Researcher: The target is a Holliday junction resolvase, an enzyme that cuts four-way DNA junctions. Its sequence is: MKIPIVGADISLRNWGLARGMLDIESGVFEQVELKLVQTEVDHNKQVRTNSKDIQASHDLFLGCEEWLRSAKAVFVEVPVGSQSANGMKSYGVCVGLIGAFRALGCPIFEVSPIENKLALVGDKTASKDTMIRAAHAIYPEANWLMDKKGKLLNKNEHLADAIGAIHAGVNLPAFQNLLKLIETQYANRSESV

The starting minibinder has 63 residues: QLPFFMDAEEKTLILVSAEEYERLMAERRRKIEEYGGVSDDDDDDDASDAENVWTPAKWRRRR

Modelled complex:
Amino acid sequence: MKIPIVGADISLRNWGLARGMLDIESGVFEQVELKLVQTEVDHNKQVRTNSKDIQASHDLFLGCEEWLRSAKAVFVEVPVGSQSANGMKSYGVCVGLIGAFRALGCPIFEVSPIENKLALVGDKTASKDTMIRAAHAIYPEANWLMDKKGKLLNKNEHLADAIGAIHAGVNLPAFQNLLKLIETQYANRSESV
Amino acid sequence: QLPFFMDAEEKTLILVSAEEYERLMAERRRKIEEYGGVSDDDDDDDASDAENVWTPAKWRRRR
């Protein structure tokens, strides 16, 4: 039985998404695809900050909804808070959106940036370049973002973190409990035939 | 609970001892050190045109 799962790296400007099919019996994880959702930077000083944040929230939801709602599990790297007022507001927008997706029925599992780095490369201090190279080495067939010379773009950092969220998330006890529930529901459906 | 490791060659979750997990991860880190560089931070034009990059401008033009 194969289930779709999604990993997400969230920020006000970029949500990186990774999606693949996990066979819960064999452990095979395949058909990995990547999506980057970007919001517009609005430099218009006549537009209130509240209106810009509402627009960003709207756009993030539109860009991410299909993938998050398609998944049997969504592993989200939740950013740490910020000491700046603007950084804390950006954090709040993202956390609020995750709350909305959970209310819509998306099974959300949270991972930390440290858990992400440990799961993908085994180094809690891994650089973004190291994370990109690791994720690309594991999934070279995925639709990575490349420059004209065929080199990996730095924007792949969000997609690598999304993949790392999957690698970290599969070790969460809550996810393992979900897998048991899915297997039980599948077995009961077969028996009731 | 024993950790799951995502094996790069078979793309398969494998249940391993904590010791084996650390050994496999160390091996992955060594292999990563031999990969080529990542592009410049400032070059983002081609990425915005990629099919898998969603932006509000693209969404508005498509509909």

What does the site look like?

Modeller: It is extended, taking in the target's strand edges at Gly27 to Phe29 and Leu34 to Gln38, helical surfaces around Val121, Ala134 and Val170, and a loop around Leu152. All structures here are computed, and every verdict on binding is a prediction from them, not a measurement.

Researcher: With the starting design as the reference, what does N52D do? The binder's Asn52 hydrogen-bonds to the backbone of the target's Leu34 and Asn143, and pairs its own backbone with Leu36.

Modeller: Predicted binding is reduced, and no reliable pose emerges. Aspartate lacks the amide hydrogens that asparagine probably donates to those backbone carbonyls.

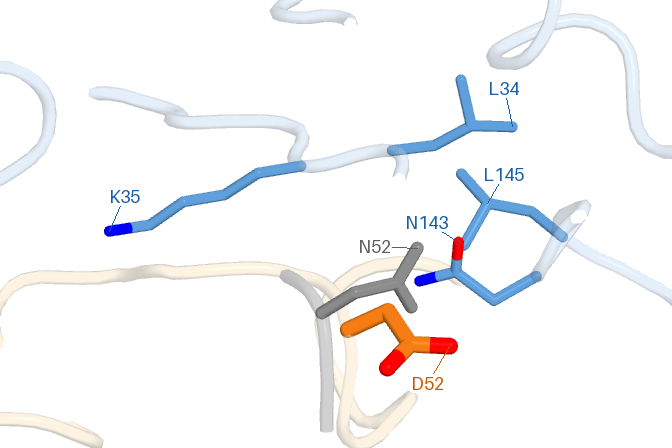
N52D near target Leu34 and Asn143, with the old side chain gray, the new one orange and target residues blue. Here and below, any dashes link polar atoms that lie close in one sampled model; some don't hold up in repeat predictions, and the text doesn't count them.

Researcher: Next come T12A, Y35L and S39G. Thr12 rests on the target's Gly27 and Val28, Tyr35 rests on Ala137, and Ser39 hydrogen-bonds to Asp147, Leu152 and Asn154.

Modeller: Predicted affinity decreases sharply, and the binder's placement becomes uncertain. Each mutation removes a hydroxyl and some bulk, but none can be blamed individually.

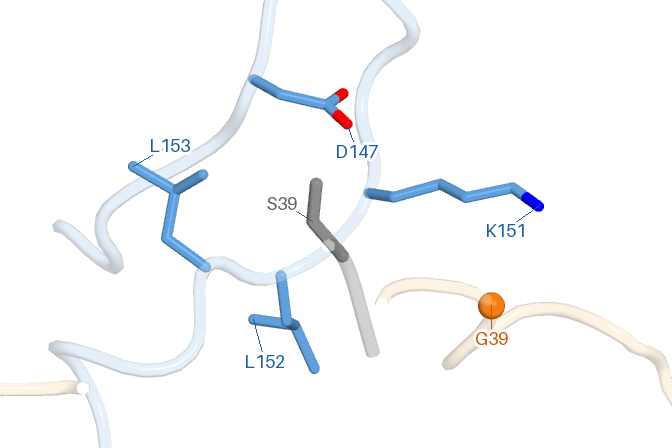
S39G overlaid on the reference pose, near target Asp147 and Leu152.

Researcher: What about F4W, T12A and D41G? Phe4 lies against the target's Gln176 and bonds to Asn171 through its backbone. Thr12 is as before, and Asp41 grazes Asn154.

Modeller: These are expected to reduce affinity greatly, again without a dependable pose. Sharing T12A with the previous round makes that mutation a suspect, though tryptophan could also be too bulky.

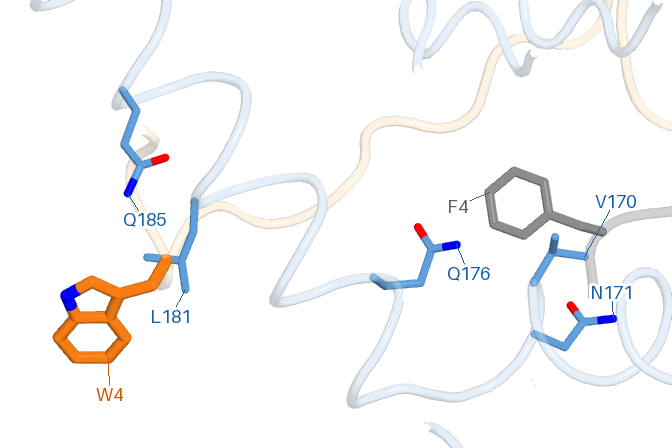
F4W overlaid on the reference pose, near target Val170, Asn171 and Gln176.

Researcher: And K11Q? Lys11 pairs its backbone with the target's Phe29, leans on Tyr139 and forms a salt bridge with Glu141.

Modeller: Predicted binding is improved, making this the new reference. Gln11 keeps the Phe29 and Tyr139 contacts and hydrogen-bonds to both Glu141 and the Ile138 backbone. A shorter amide serving two partners seems to suit this spot better than a charge. The binder's Met25 also picks up target Leu120.

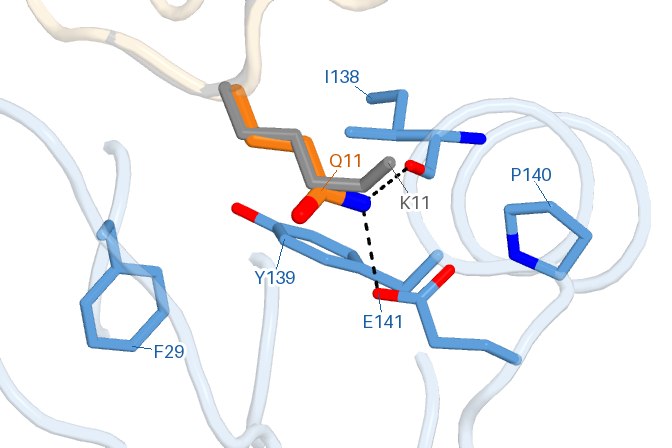
K11Q beside target Ile138, Tyr139 and Glu141.

Researcher: How do L13I, I32V and V38Y fare? Leu13 touches the target's Leu22, Gly27 and Val170, Ile32 touches Arg133 and Ala134, and Val38 sits among Asp129, Ile132 and Asn154.

Modeller: Predicted affinity decreases steeply, leaving no trustworthy pose. Tyrosine may crowd the space that valine fills, but the other two mutations also reshape packed side chains.

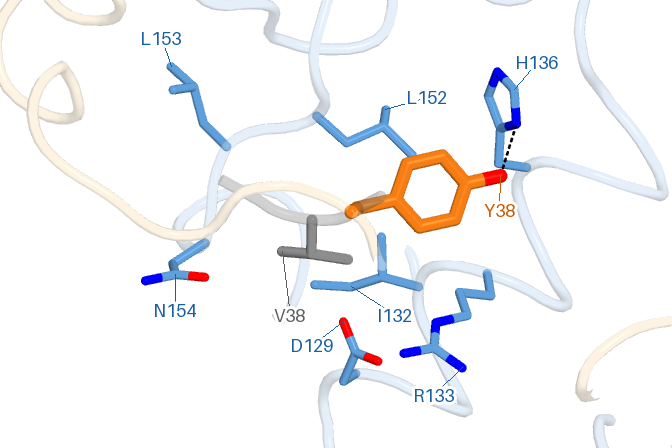
V38Y among target Asp129, Ile132 and Asn154.

Researcher: Pro56, in the binder's last helix, lies against the target's Glu40 and Asp59. What happens with P56R?

Modeller: Predicted binding is essentially unchanged, so the reference stays. Arg56 forms salt bridges with both acids and touches Gln55, while the binder's Ala57 gains a backbone bond to Glu40. However, the binder's Arg60 loses its bridge to Glu40, which may offset the gains.

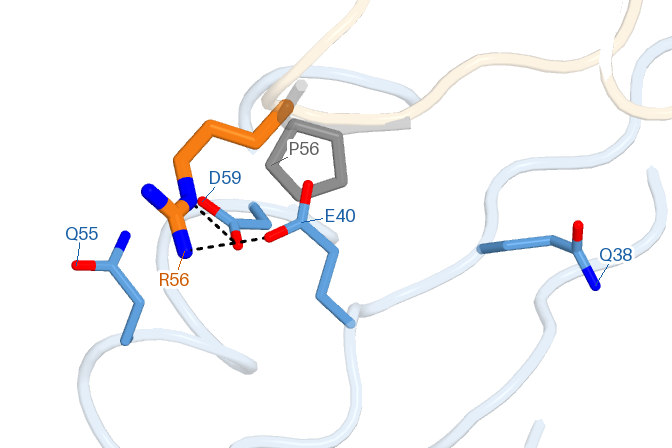
P56R near target Gln55, Glu40 and Asp59.

Researcher: What about T12G alone, at the strand position resting on the target's Gly27 and Val28?

Modeller: It is expected to reduce affinity severely. Gly12 only brushes the target, and neighboring Gln11 loses its contacts with Ile138, Tyr139 and Glu141. Threonine's branched side chain favors strand geometry, so it probably both packs and holds its neighbor in place.

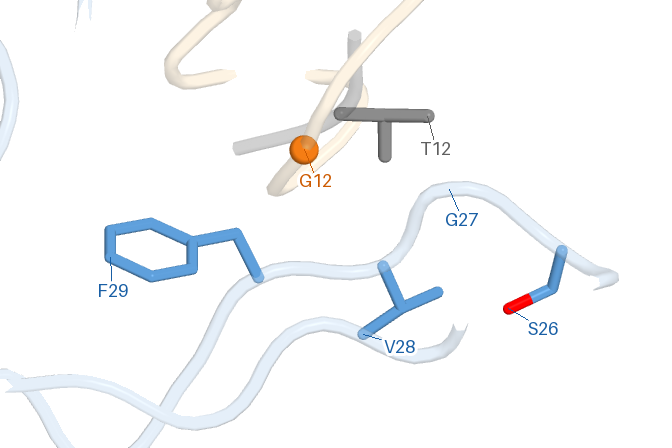
T12G opposite target Gly27, Val28 and Phe29.

Researcher: And Q11G? Gln11 currently engages the target's Phe29, Ile138, Tyr139 and Glu141.

Modeller: Predicted affinity decreases. Gly11 retains just the backbone pairing with Phe29. The binder's Thr12 and Met25 lose some packing, while Phe4 and Ile32 gain some. Strand pairing alone appears unable to replace the side chain's bonds.

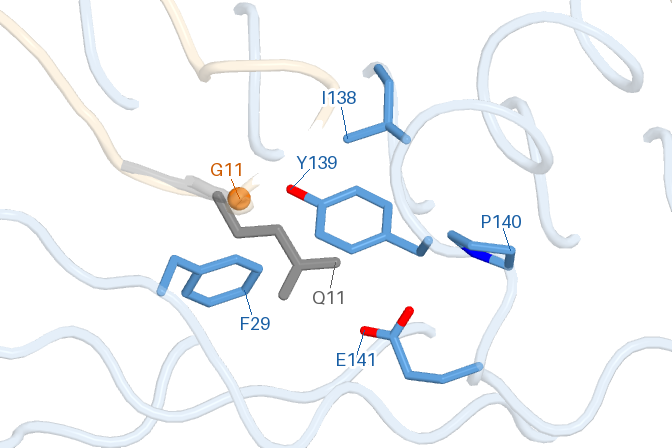
Q11G near target Phe29, Tyr139 and Glu141.

Researcher: The next round is N52Y, replacing the asparagine that bonds to the target's Leu34, Leu36 and Asn143.

Modeller: Predicted binding is greatly reduced, with no convincing placement. Together with the aspartate result, this suggests a need for a compact hydrogen-bond donor.

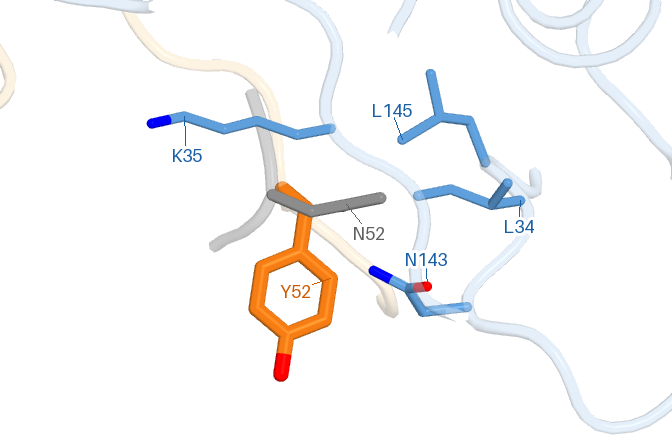
N52Y near target Leu34 and Asn143.

Researcher: Ile32, in the binder's first helix, sits against the target's Arg133 and Ala134. What does I32M do?

Modeller: Predicted affinity decreases markedly, and the pose is unresolved. Methionine is also hydrophobic, but longer and unbranched, so isoleucine's shape probably matters.

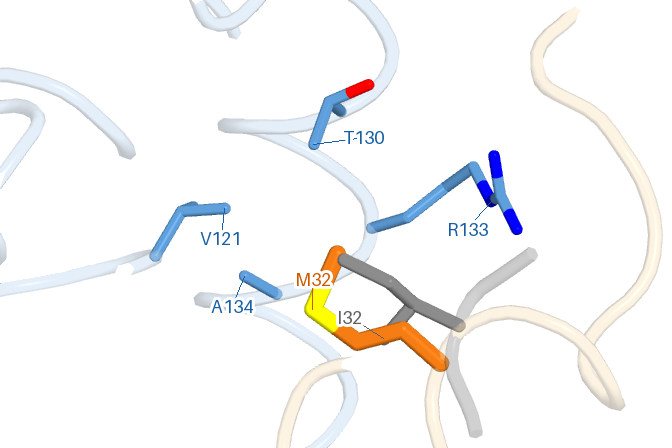
I32M facing target Arg133 and Ala134.

Researcher: What about F4L? Phe4 has the contact with target Gln176 and the backbone bond to Asn171.

Modeller: This is expected to enhance affinity, and it joins K11Q in the reference. Leu4 keeps the Asn171 bond and settles against Val170 instead of Gln176. A smaller aliphatic group plausibly fits that nonpolar neighbor better than a ring.

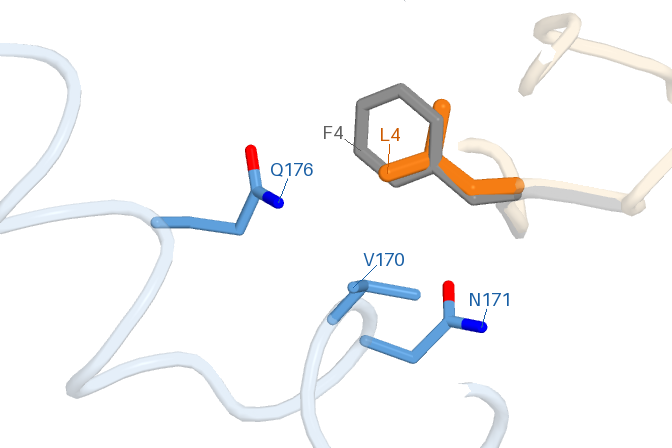
F4L near target Val170, Asn171 and Gln176.

Researcher: Now take P3T, Q11G and T12G. Pro3 skims the target's Asn171, while Gln11 and Thr12 lie along Gly27 to Phe29, with Gln11 also reaching Ile138, Tyr139 and Glu141.

Modeller: Predicted binding is strongly reduced. Gly11 pairs with the Val28 and Phe29 backbone but loses the side-chain contacts, and Gly12 and Thr3 hardly reach the target. Each glycine is unfavorable alone, so they likely account for the drop.

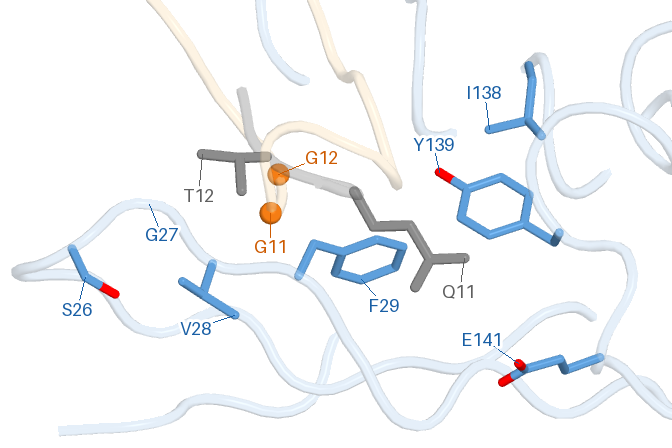
Q11G and T12G near target Val28, Phe29 and Tyr139.

Researcher: How about M25L, P56A and A57E? Met25 covers the target's Ala119 to Gly122, Pro56 touches Glu40 and Asp59, and Ala57 grazes Glu40.

Modeller: Predicted affinity holds about level, and the reference is kept. Leu25 covers only Val121 and Gly122, and Ala56 only Asp59. Glu57 makes a backbone bond to Glu40 but brings like charges together. The contacts don't explain why these losses cost so little.

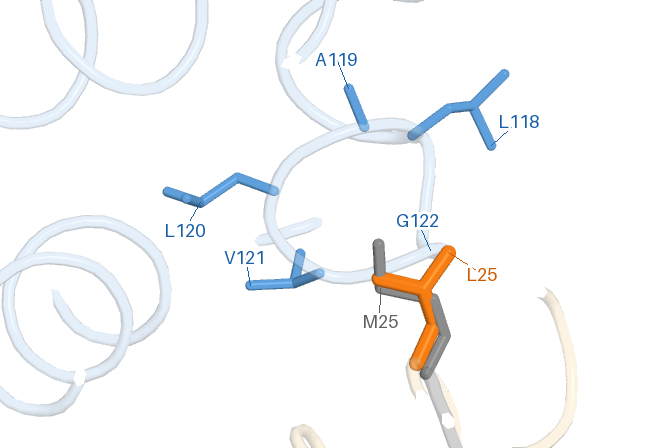
M25L beside target Leu120, Val121 and Gly122.

Researcher: What of P3L, E34G and G37E? Pro3 skims the target's Asn171, Glu34 has no lasting contact, and Gly37 brushes Asp129 and Arg133.

Modeller: Predicted affinity increases, and all three enter the reference. Glu37 lies against the target's Lys151, forms a salt bridge with it and pairs its backbone with Leu152. The binder's Tyr35 gains packing on Ala137, while Ile32 loses it on Arg133. Leu3 and Gly34 add no firm contacts, so Glu37 is a plausible contributor, though its effect isn't isolated.

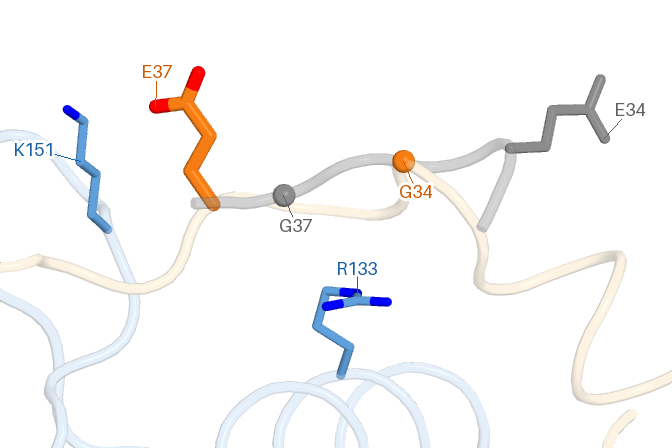
G37E and E34G with target Arg133 and Lys151.

Researcher: And T12V, P56R and R62A? Thr12 rests on the target's Gly27 and Val28, Pro56 on Glu40 and Asp59, and the binder's Arg62 has no consistent partner.

Modeller: Predicted binding is about unchanged, so these are not carried forward. Val12 preserves threonine's packing, suggesting that branching matters more than the hydroxyl. Arg56 again bridges both acids, and Ala62 stays clear of the target. Glu37 loses its salt bridge to Lys151, so that bridge may be dispensable.

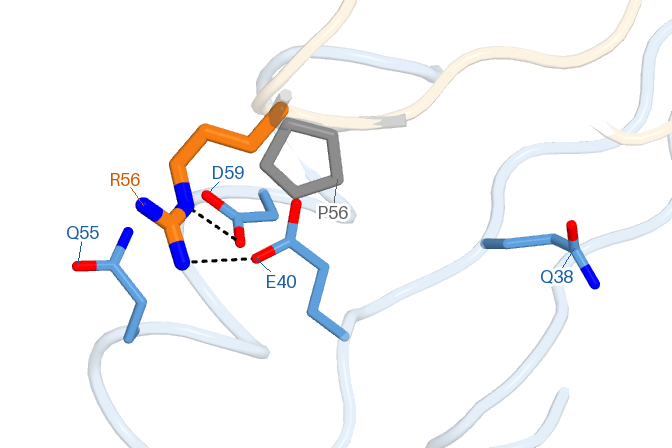
P56R beside target Gln38, Glu40 and Asp59.

Researcher: Which design is best overall?

Modeller: The one carrying P3L, F4L, K11Q, E34G and G37E. Its predicted binding is much improved over the start, and its interface is modelled with confidence.

Its sequence is: QLLLFMDAEEQTLILVSAEEYERLMAERRRKIEGYGEVSDDDDDDDASDAENVWTPAKWRRRR

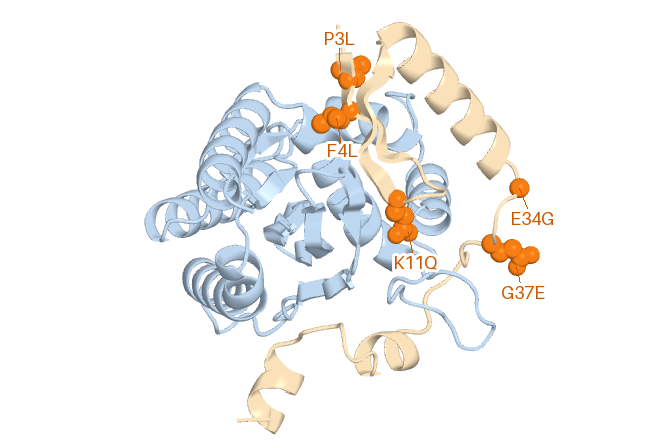
The final complex, with the target pale blue, the binder pale orange and side chains that differ from the start as orange spheres.

Researcher: So what does this target want from a binder?

Modeller: The predictions favor a binder strand paired with the target's Gly27 to Phe29, carrying glutamine at 11 and a branched residue, threonine or valine, at 12. They also favor leucine at 4 against Val170, isoleucine at 32 against Ala134, and asparagine at 52 for the Leu34 and Asn143 backbone. Glutamate at 37, near Lys151, is promising but less certain.

The binder's Arg28, Arg29 and Trp54 also carry the modelled interface, the last spanning target Lys35 to Gln38 and Asp59 to Gly63, but none is varied here. Position 56 appears tolerant, and arginine there brings no net predicted gain. The predictions argue against glycine at 11 or 12, methionine at 32, and aspartate or tyrosine at 52.